Target, a MoaF-like domain-containing protein from Pseudomonadota: MTDTAFPATGHVFKADYGDPVFRVAFDADGKTLRWAPFAAEDFEAAATTETYKATYIRPGVFMVTWQEADGVTVAHVEDFENDTVHAAITLPDHKFLTLTGSWTRLD

Starting design, a 66-residue minibinder: SIADLTAAQRSARVEAMEHLLPKYQRRAERARRERLAGPTDRIRRIEKESRQLVGHFQRRLAAYAQ

In silico complex, binder last:
Amino acid sequence: MTDTAFPATGHVFKADYGDPVFRVAFDADGKTLRWAPFAAEDFEAAATTETYKATYIRPGVFMVTWQEADGVTVAHVEDFENDTVHAAITLPDHKFLTLTGSWTRLD
Amino acid sequence: SIADLTAAQRSARVEAMEHLLPKYQRRAERARRERLAGPTDRIRRIEKESRQLVGHFQRRLAAYAQ
Repeated sequence: MTDTAFPATGHVFKADYGDPVFRVAFDADGKTLRWAPFAAEDFEAAATTETYKATYIRPGVFMVTWQEADGVTVAHVEDFENDTVHAAITLPDHKFLTLTGSWTRLD
Repeated sequence: SIADLTAAQRSARVEAMEHLLPKYQRRAERARRERLAGPTDRIRRIEKESRQLVGHFQRRLAAYAQ
């Protein structure tokens, strides 16, 4: 049986780009996530909630996308097999960033 | 280390942090205004944490300016 369910639902991950580093908590509903800089001492005080879409690509690899309230758009390739994440990010002023880092479960 | 990064890698990290810094500045300022209008523990925690993160990103960005 090939498992196409998004593995991060209900779990907390670390997206470590060196700088910045994030804590990303995927809510159990499979619809929202909360994120904050990993340096935050009080996650709830620092977190922002996003509505995301996870798209199955192949076993262990998902494209995860969302748009933030200020217009930031994010596309992740989350590789749960190799523990990597690639982020393509467009900022509100149209600057375009590519970040690559590690993607590891914290809980 | 920062010294081992390509110019493109440094630029992406710096741009990301330069976006995050003012985000938390505005979050702290908004929380301060709301706290002054009426006390809540949640709003006070938001202001405190947001100012902590501003300091964090200021220090990280300074490391890239060397």

The site comprised a target loop bearing Y17, G18, D19 and P20, strand residues including F22, W35, P37 and L97, and a loop and short helix running from A39 to A47, where alanines surround the acidic E41 and D42. Two binder helices lay across it, the first contributing positions 13 to 27 and the second positions 45 to 64. All structures were computed, and every statement about binding was inferred from them rather than measured.

Substituting M to L at position 17, in the first helix, left predicted binding essentially unchanged. Methionine had rested against target D19 and P20, whereas leucine reached only D19. At target D70, a hydrogen bond from binder H19 gave way to a salt bridge from binder K23. The starting design remained the current lead.

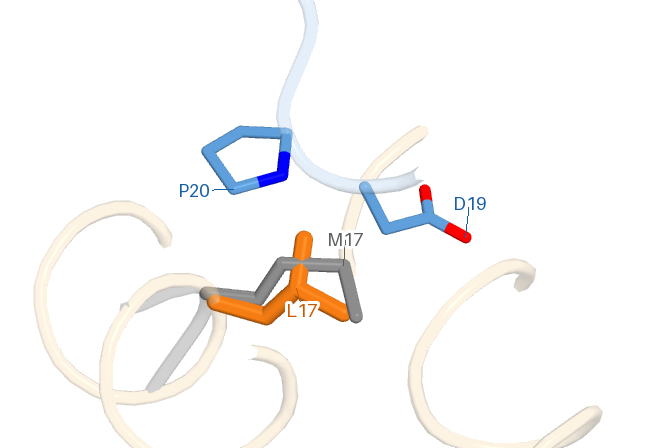
M to L at position 17 beside target D19 and P20, with the old side chain gray, the new one orange and target residues blue. These views use one predicted model apiece and draw its polar contacts as dashes; a bond that most other predictions lack is treated as absent in the text.

P to R at position 22 was predicted to strengthen binding, and this mutant became the current lead. Neither residue made lasting contact with the target, but neighbouring binder K23 gained a hydrogen bond to target T48. Proline lacks the backbone NH needed for helical hydrogen bonding, so its removal may have made the first helix more regular.

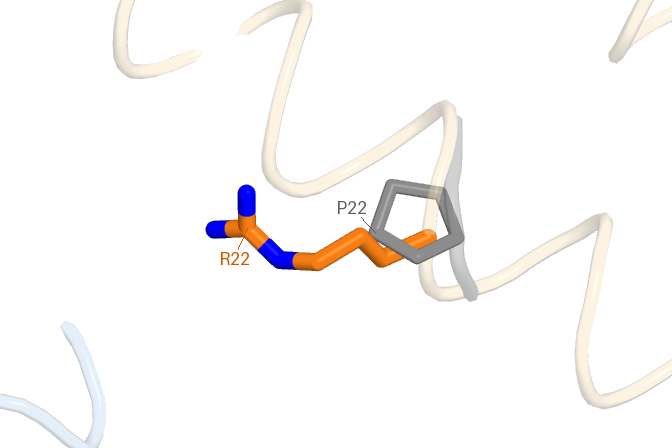
P to R at position 22, with no target residue near enough to be drawn.

Y to E at position 64, late in the second helix, was predicted to weaken binding greatly. Tyrosine had both packed against target D19 and hydrogen-bonded to it. Glutamate instead placed a negative charge beside that carboxylate, and binder R13 lost its bond to the target Y17 backbone. New contacts from binder Q9 to target T98, L99 and T100 apparently did not compensate.

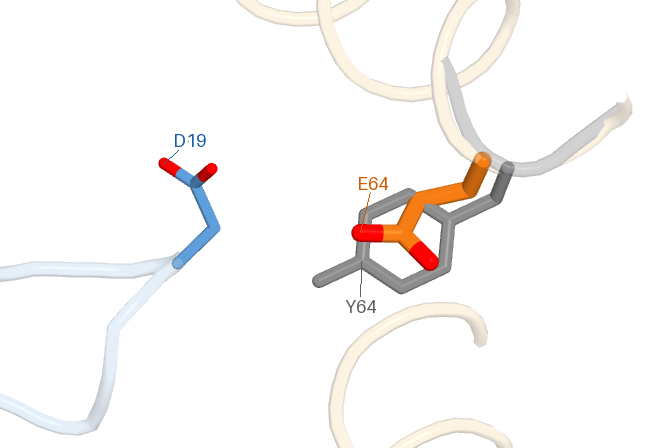
Y to E at position 64, beside target D19.

With S to A at position 11, binding was predicted to strengthen, and the substitution joined R22 in the current lead. Neither side chain held a persistent contact with the target, so the contacts offered no explanation. Alanine favors helices more than serine does and may have steadied the first helix.

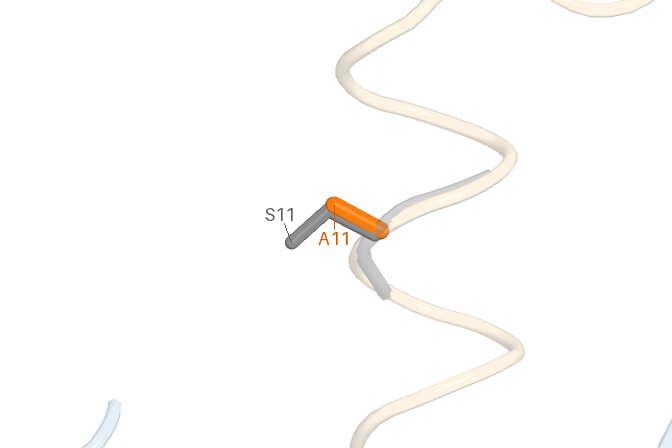
S to A at position 11, with no target residue within drawing range.

Y to D at position 64 was predicted to weaken binding severely. Like glutamate, aspartate exchanged the tyrosine's hydrogen bond and packing for a like charge near target D19. Binder R13 also stopped packing on target G18, although binder A12 and Q52 reached target L97 and E41, respectively. Both acidic mutants probably suffered from lost tyrosine contacts and repulsion together.

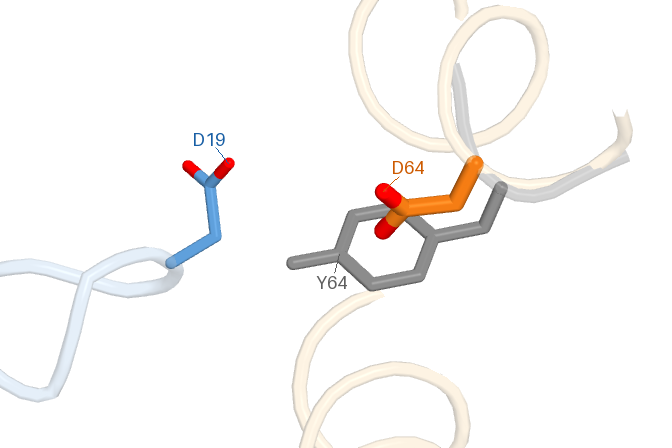
Y to D at position 64, next to target D19.

M to L at position 17, now made alongside A11 and R22, was predicted to strengthen binding and was carried forward. Leucine again kept the contact with target D19 but not P20, and binder H19 again lost its hydrogen bond to target D70. These losses did not explain the gain, and the earlier neutral result suggested that the benefit depended on the surrounding sequence.

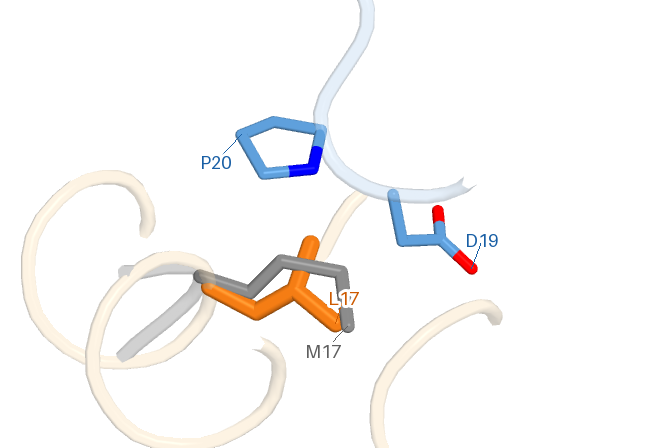
M to L at position 17, with target D19 and P20.

E to K at position 49, in the second helix, was predicted to weaken binding sharply. Glutamate had nestled against target A40, E41, D42, A45 and A46, accepting hydrogen bonds from the E41 and D42 backbone despite the nearby charge of E41. Lysine formed a salt bridge with E41 but lost those bonds and packed only on D42 and A45. Binder I46 also left target A45.

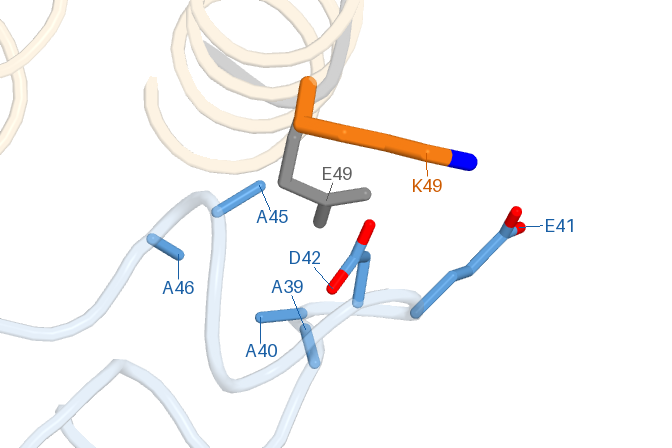
E to K at position 49, among target A40, E41, D42, A45 and A46.

E to D at position 49 was also predicted to weaken binding, though less severely. The shorter acid kept the backbone bond to target D42 and packed on D42, A45 and A46, but no longer reached A40 or E41. Binder Q52 gained a bond to the target A39 backbone. Retaining the charge was therefore not sufficient.

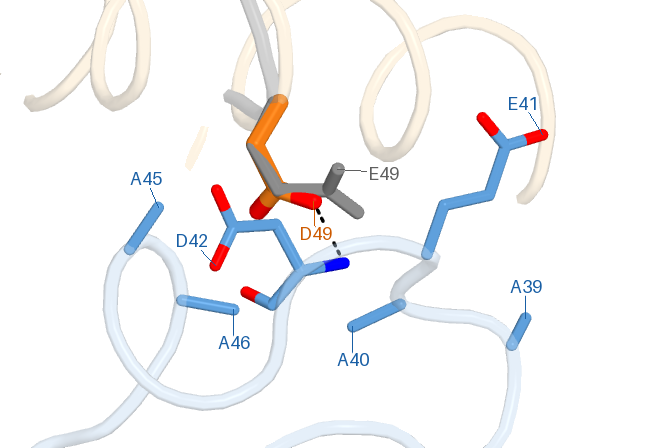
E to D at position 49, near target E41, D42, A45 and A46.

For E to R at position 49, the prediction was much weaker binding. Arginine behaved like lysine, pairing with target E41 and packing on D42 and A45 while giving up the backbone bonds. A cation may be poorly suited to the backbone NH groups of this loop, or to the company of binder R45 one helical turn away.

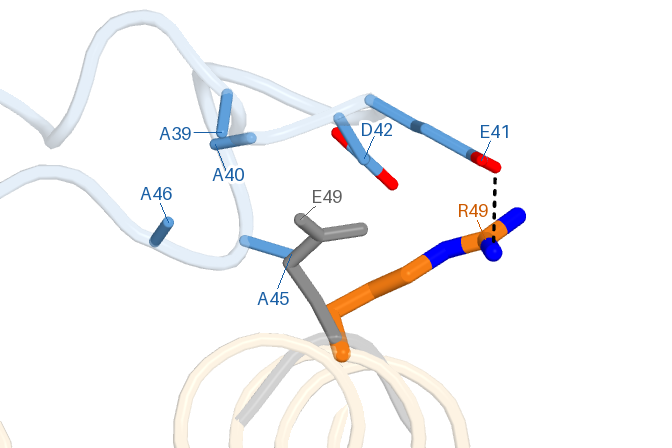
E to R at position 49, shown with target E41, D42 and A45.

L to V at position 53 was predicted to weaken binding. Leucine had covered target P37, A39 and A40, and the shorter valine missed A39, suggesting that this nonpolar patch needed the longer reach. Elsewhere, binder K23 traded its bond to target T48 for salt bridges with target E68 and D70.

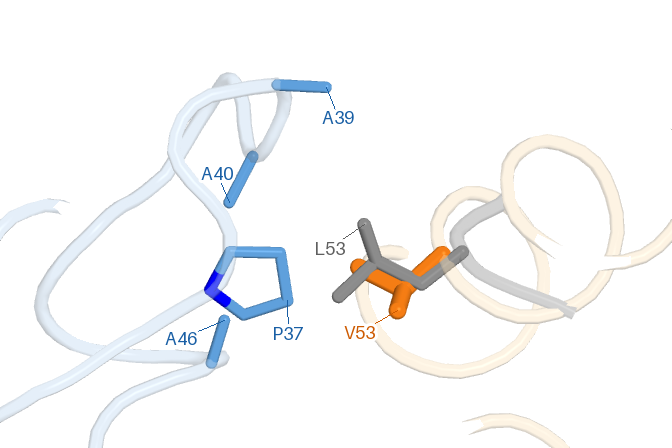
L to V at position 53, facing target P37, A39 and A40.

Substituting H to S at position 56 was predicted to weaken binding substantially. The histidine ring had lain against target A39, which serine scarcely grazed. Together with the valine mutant, this suggested that covering A39 mattered, although serine's modest helix propensity may have contributed.

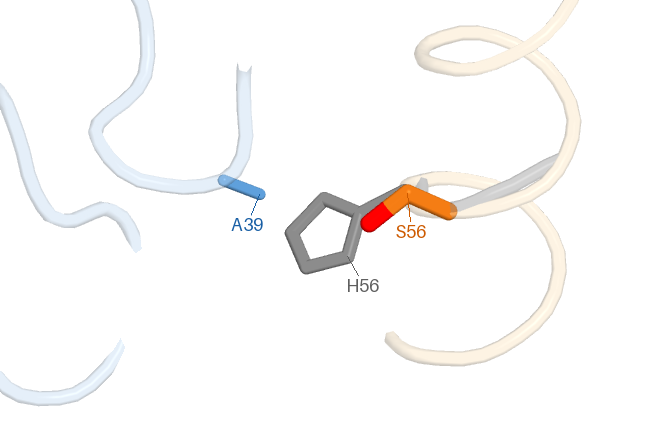
H to S at position 56, opposite target A39.

R to K at position 13, in the first helix, was predicted to weaken binding markedly despite conserving the charge. Arginine had hydrogen-bonded to the target Y17 backbone and packed along G18 and D19. Lysine bonded to the backbone of Y17 and D19 but lost the packing, a possible source of the penalty. Binder R27 gained a bond to the target A46 backbone.

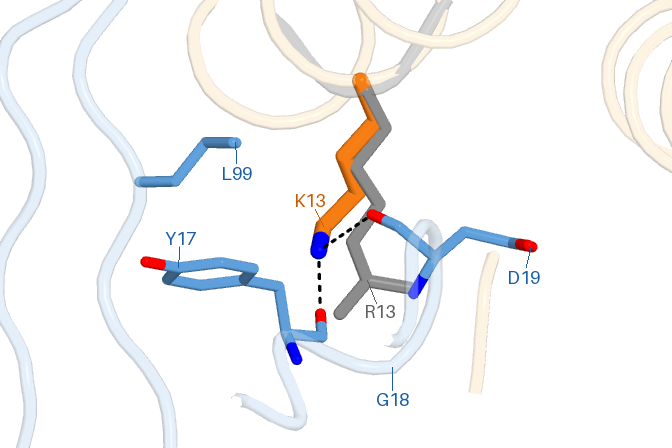
R to K at position 13, beside target Y17, G18 and D19.

A to V at position 16 made no appreciable difference to predicted binding and was not retained. Valine preserved the contact with target P20 and added one with L97. There was evidently room for a larger side chain, but filling it brought no clear advantage.

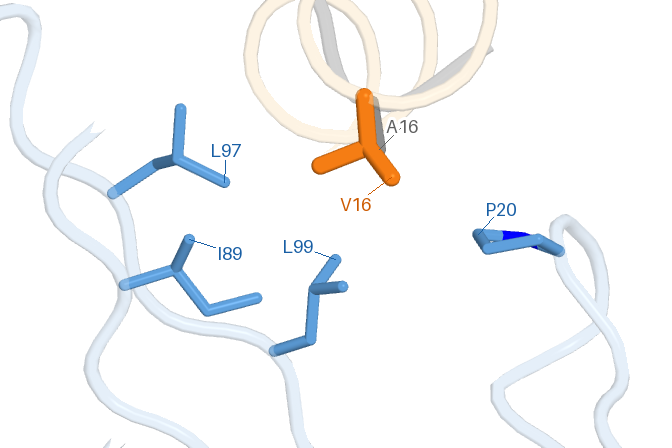
A to V at position 16, with target P20, I89, L97 and L99.

Predicted binding was likewise little affected by R to L at position 27, and the current lead kept arginine. That residue had hydrogen-bonded to target T48 and the backbone of A45 and A47, and packed on A46, while leucine only brushed A45. This extensive polar network thus appeared to contribute little net benefit.

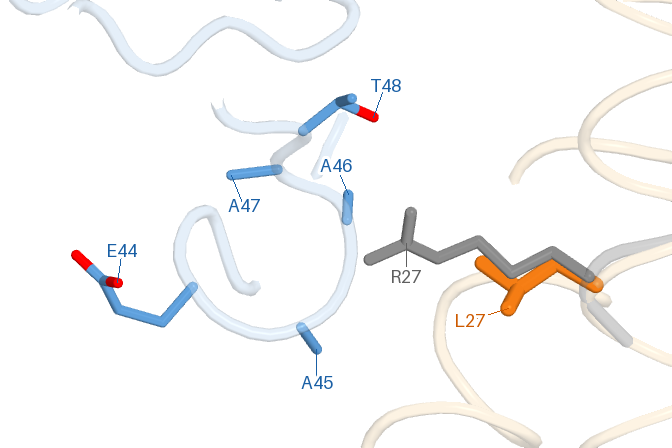
R to L at position 27, near target A45, A46, A47 and T48.

R to N at position 13 left predicted binding about level and was not adopted. Asparagine lost the contacts with target Y17 and G18, but packed on D19 and bonded to its backbone. Positive charge was thus dispensable here. Packing on D19, shared by arginine and asparagine but not lysine, may have been what counted.

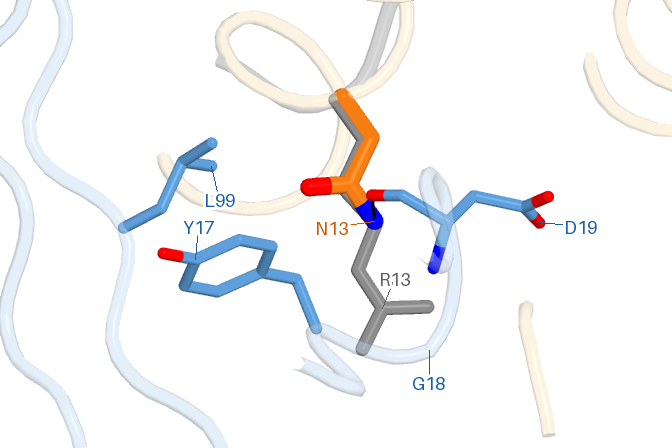
R to N at position 13, alongside target Y17, G18 and D19.

E to T at position 49 was predicted neither to strengthen nor to weaken binding noticeably, and glutamate stayed. Threonine packed on target D42, A45 and A46 without the backbone bonds. It also removed the like charge near target E41, and binder Q52 bonded to the backbone of target A39 and E41, changes that may have offset the loss.

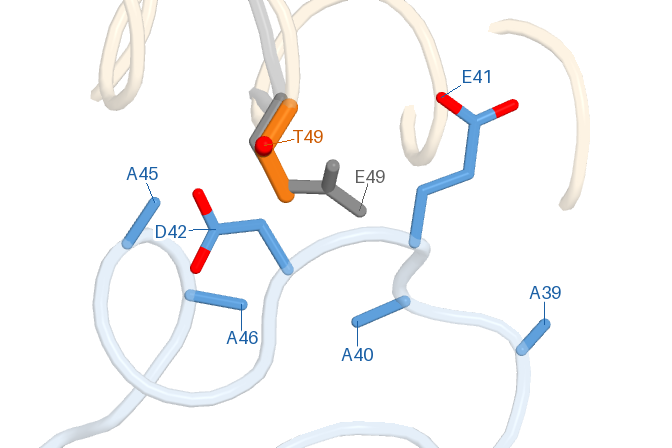
E to T at position 49, with target E41, D42, A45 and A46.

With E to Y at position 49, predicted binding again held steady, and the current lead was unchanged. Tyrosine packed on target E41, D42 and A45 with no hydrogen bonds, so those bonds were not essential. Neutral residues, small or large, were tolerated where cations were not. Aspartate may have kept the cost of placing an acid here with less of glutamate's compensating fit.

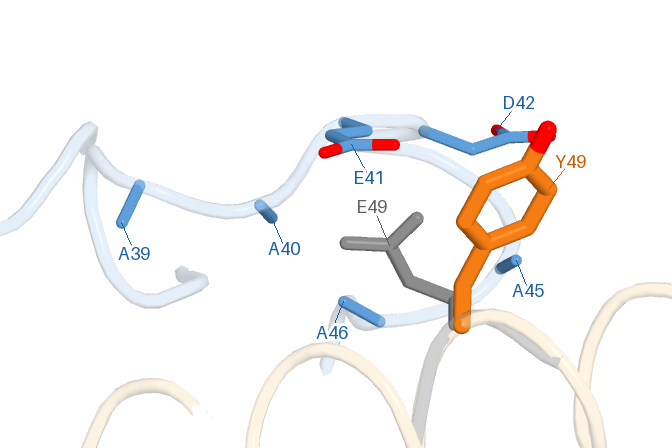
E to Y at position 49, against target E41, D42 and A45.

L to R at position 17 was predicted to weaken binding greatly. Arginine kept leucine's packing on target D19 and added a salt bridge to it, but binder Y64 no longer packed on that residue. The new side chain may have crowded a carboxylate already engaged by binder R60 and Y64.

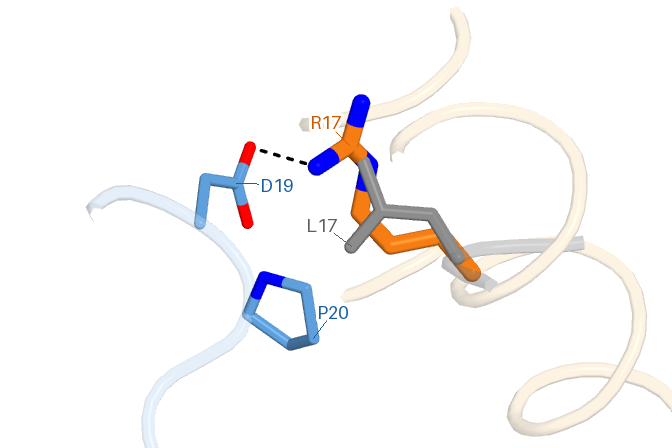
L to R at position 17, near target D19 and P20.

The best design carried S to A at position 11, M to L at position 17 and P to R at position 22, and was predicted to bind far more strongly than the starting design, with a confidently modelled interface.

Final design: SIADLTAAQRAARVEALEHLLRKYQRRAERARRERLAGPTDRIRRIEKESRQLVGHFQRRLAAYAQ

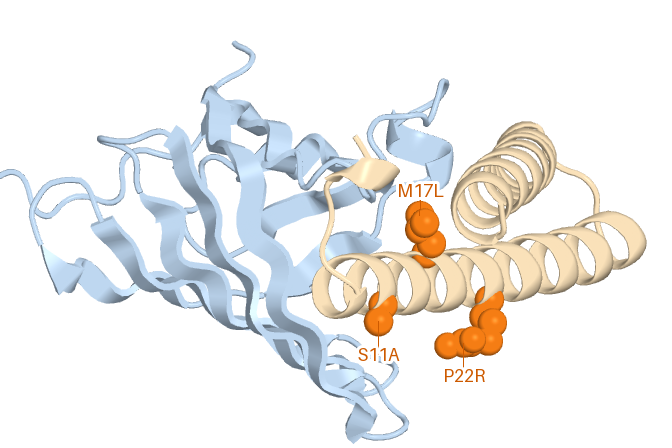
The final complex, with the target pale blue, the binder pale orange and side chains that differ from the start as orange spheres.

Overall, the predictions favored a binder that enclosed target D19 and covered the nonpolar patch at target P37, A39 and A40. Around D19, they favored tyrosine at binder position 64, arginine or asparagine at 13, and a nonpolar residue, preferably leucine, at 17. Over the patch, they favored side chains with sufficient reach, leucine at 53 and histidine at 56. Position 49 accepted glutamate, threonine or tyrosine, while 16 and 27 tolerated the substitutions tried. Binder L20, Y24, F57 and R60 also contacted the target but were not varied. Away from direct contact, helix-friendly residues were preferred at 11 and 22.

The predictions argued against acids at 64, lysine at 13, smaller side chains at 53 and 56, aspartate at 49, and cations at 17 or 49. Although the site was acidic, new salt bridges to it did not improve predicted binding, which appeared to depend more on preserved packing and a well-formed first helix.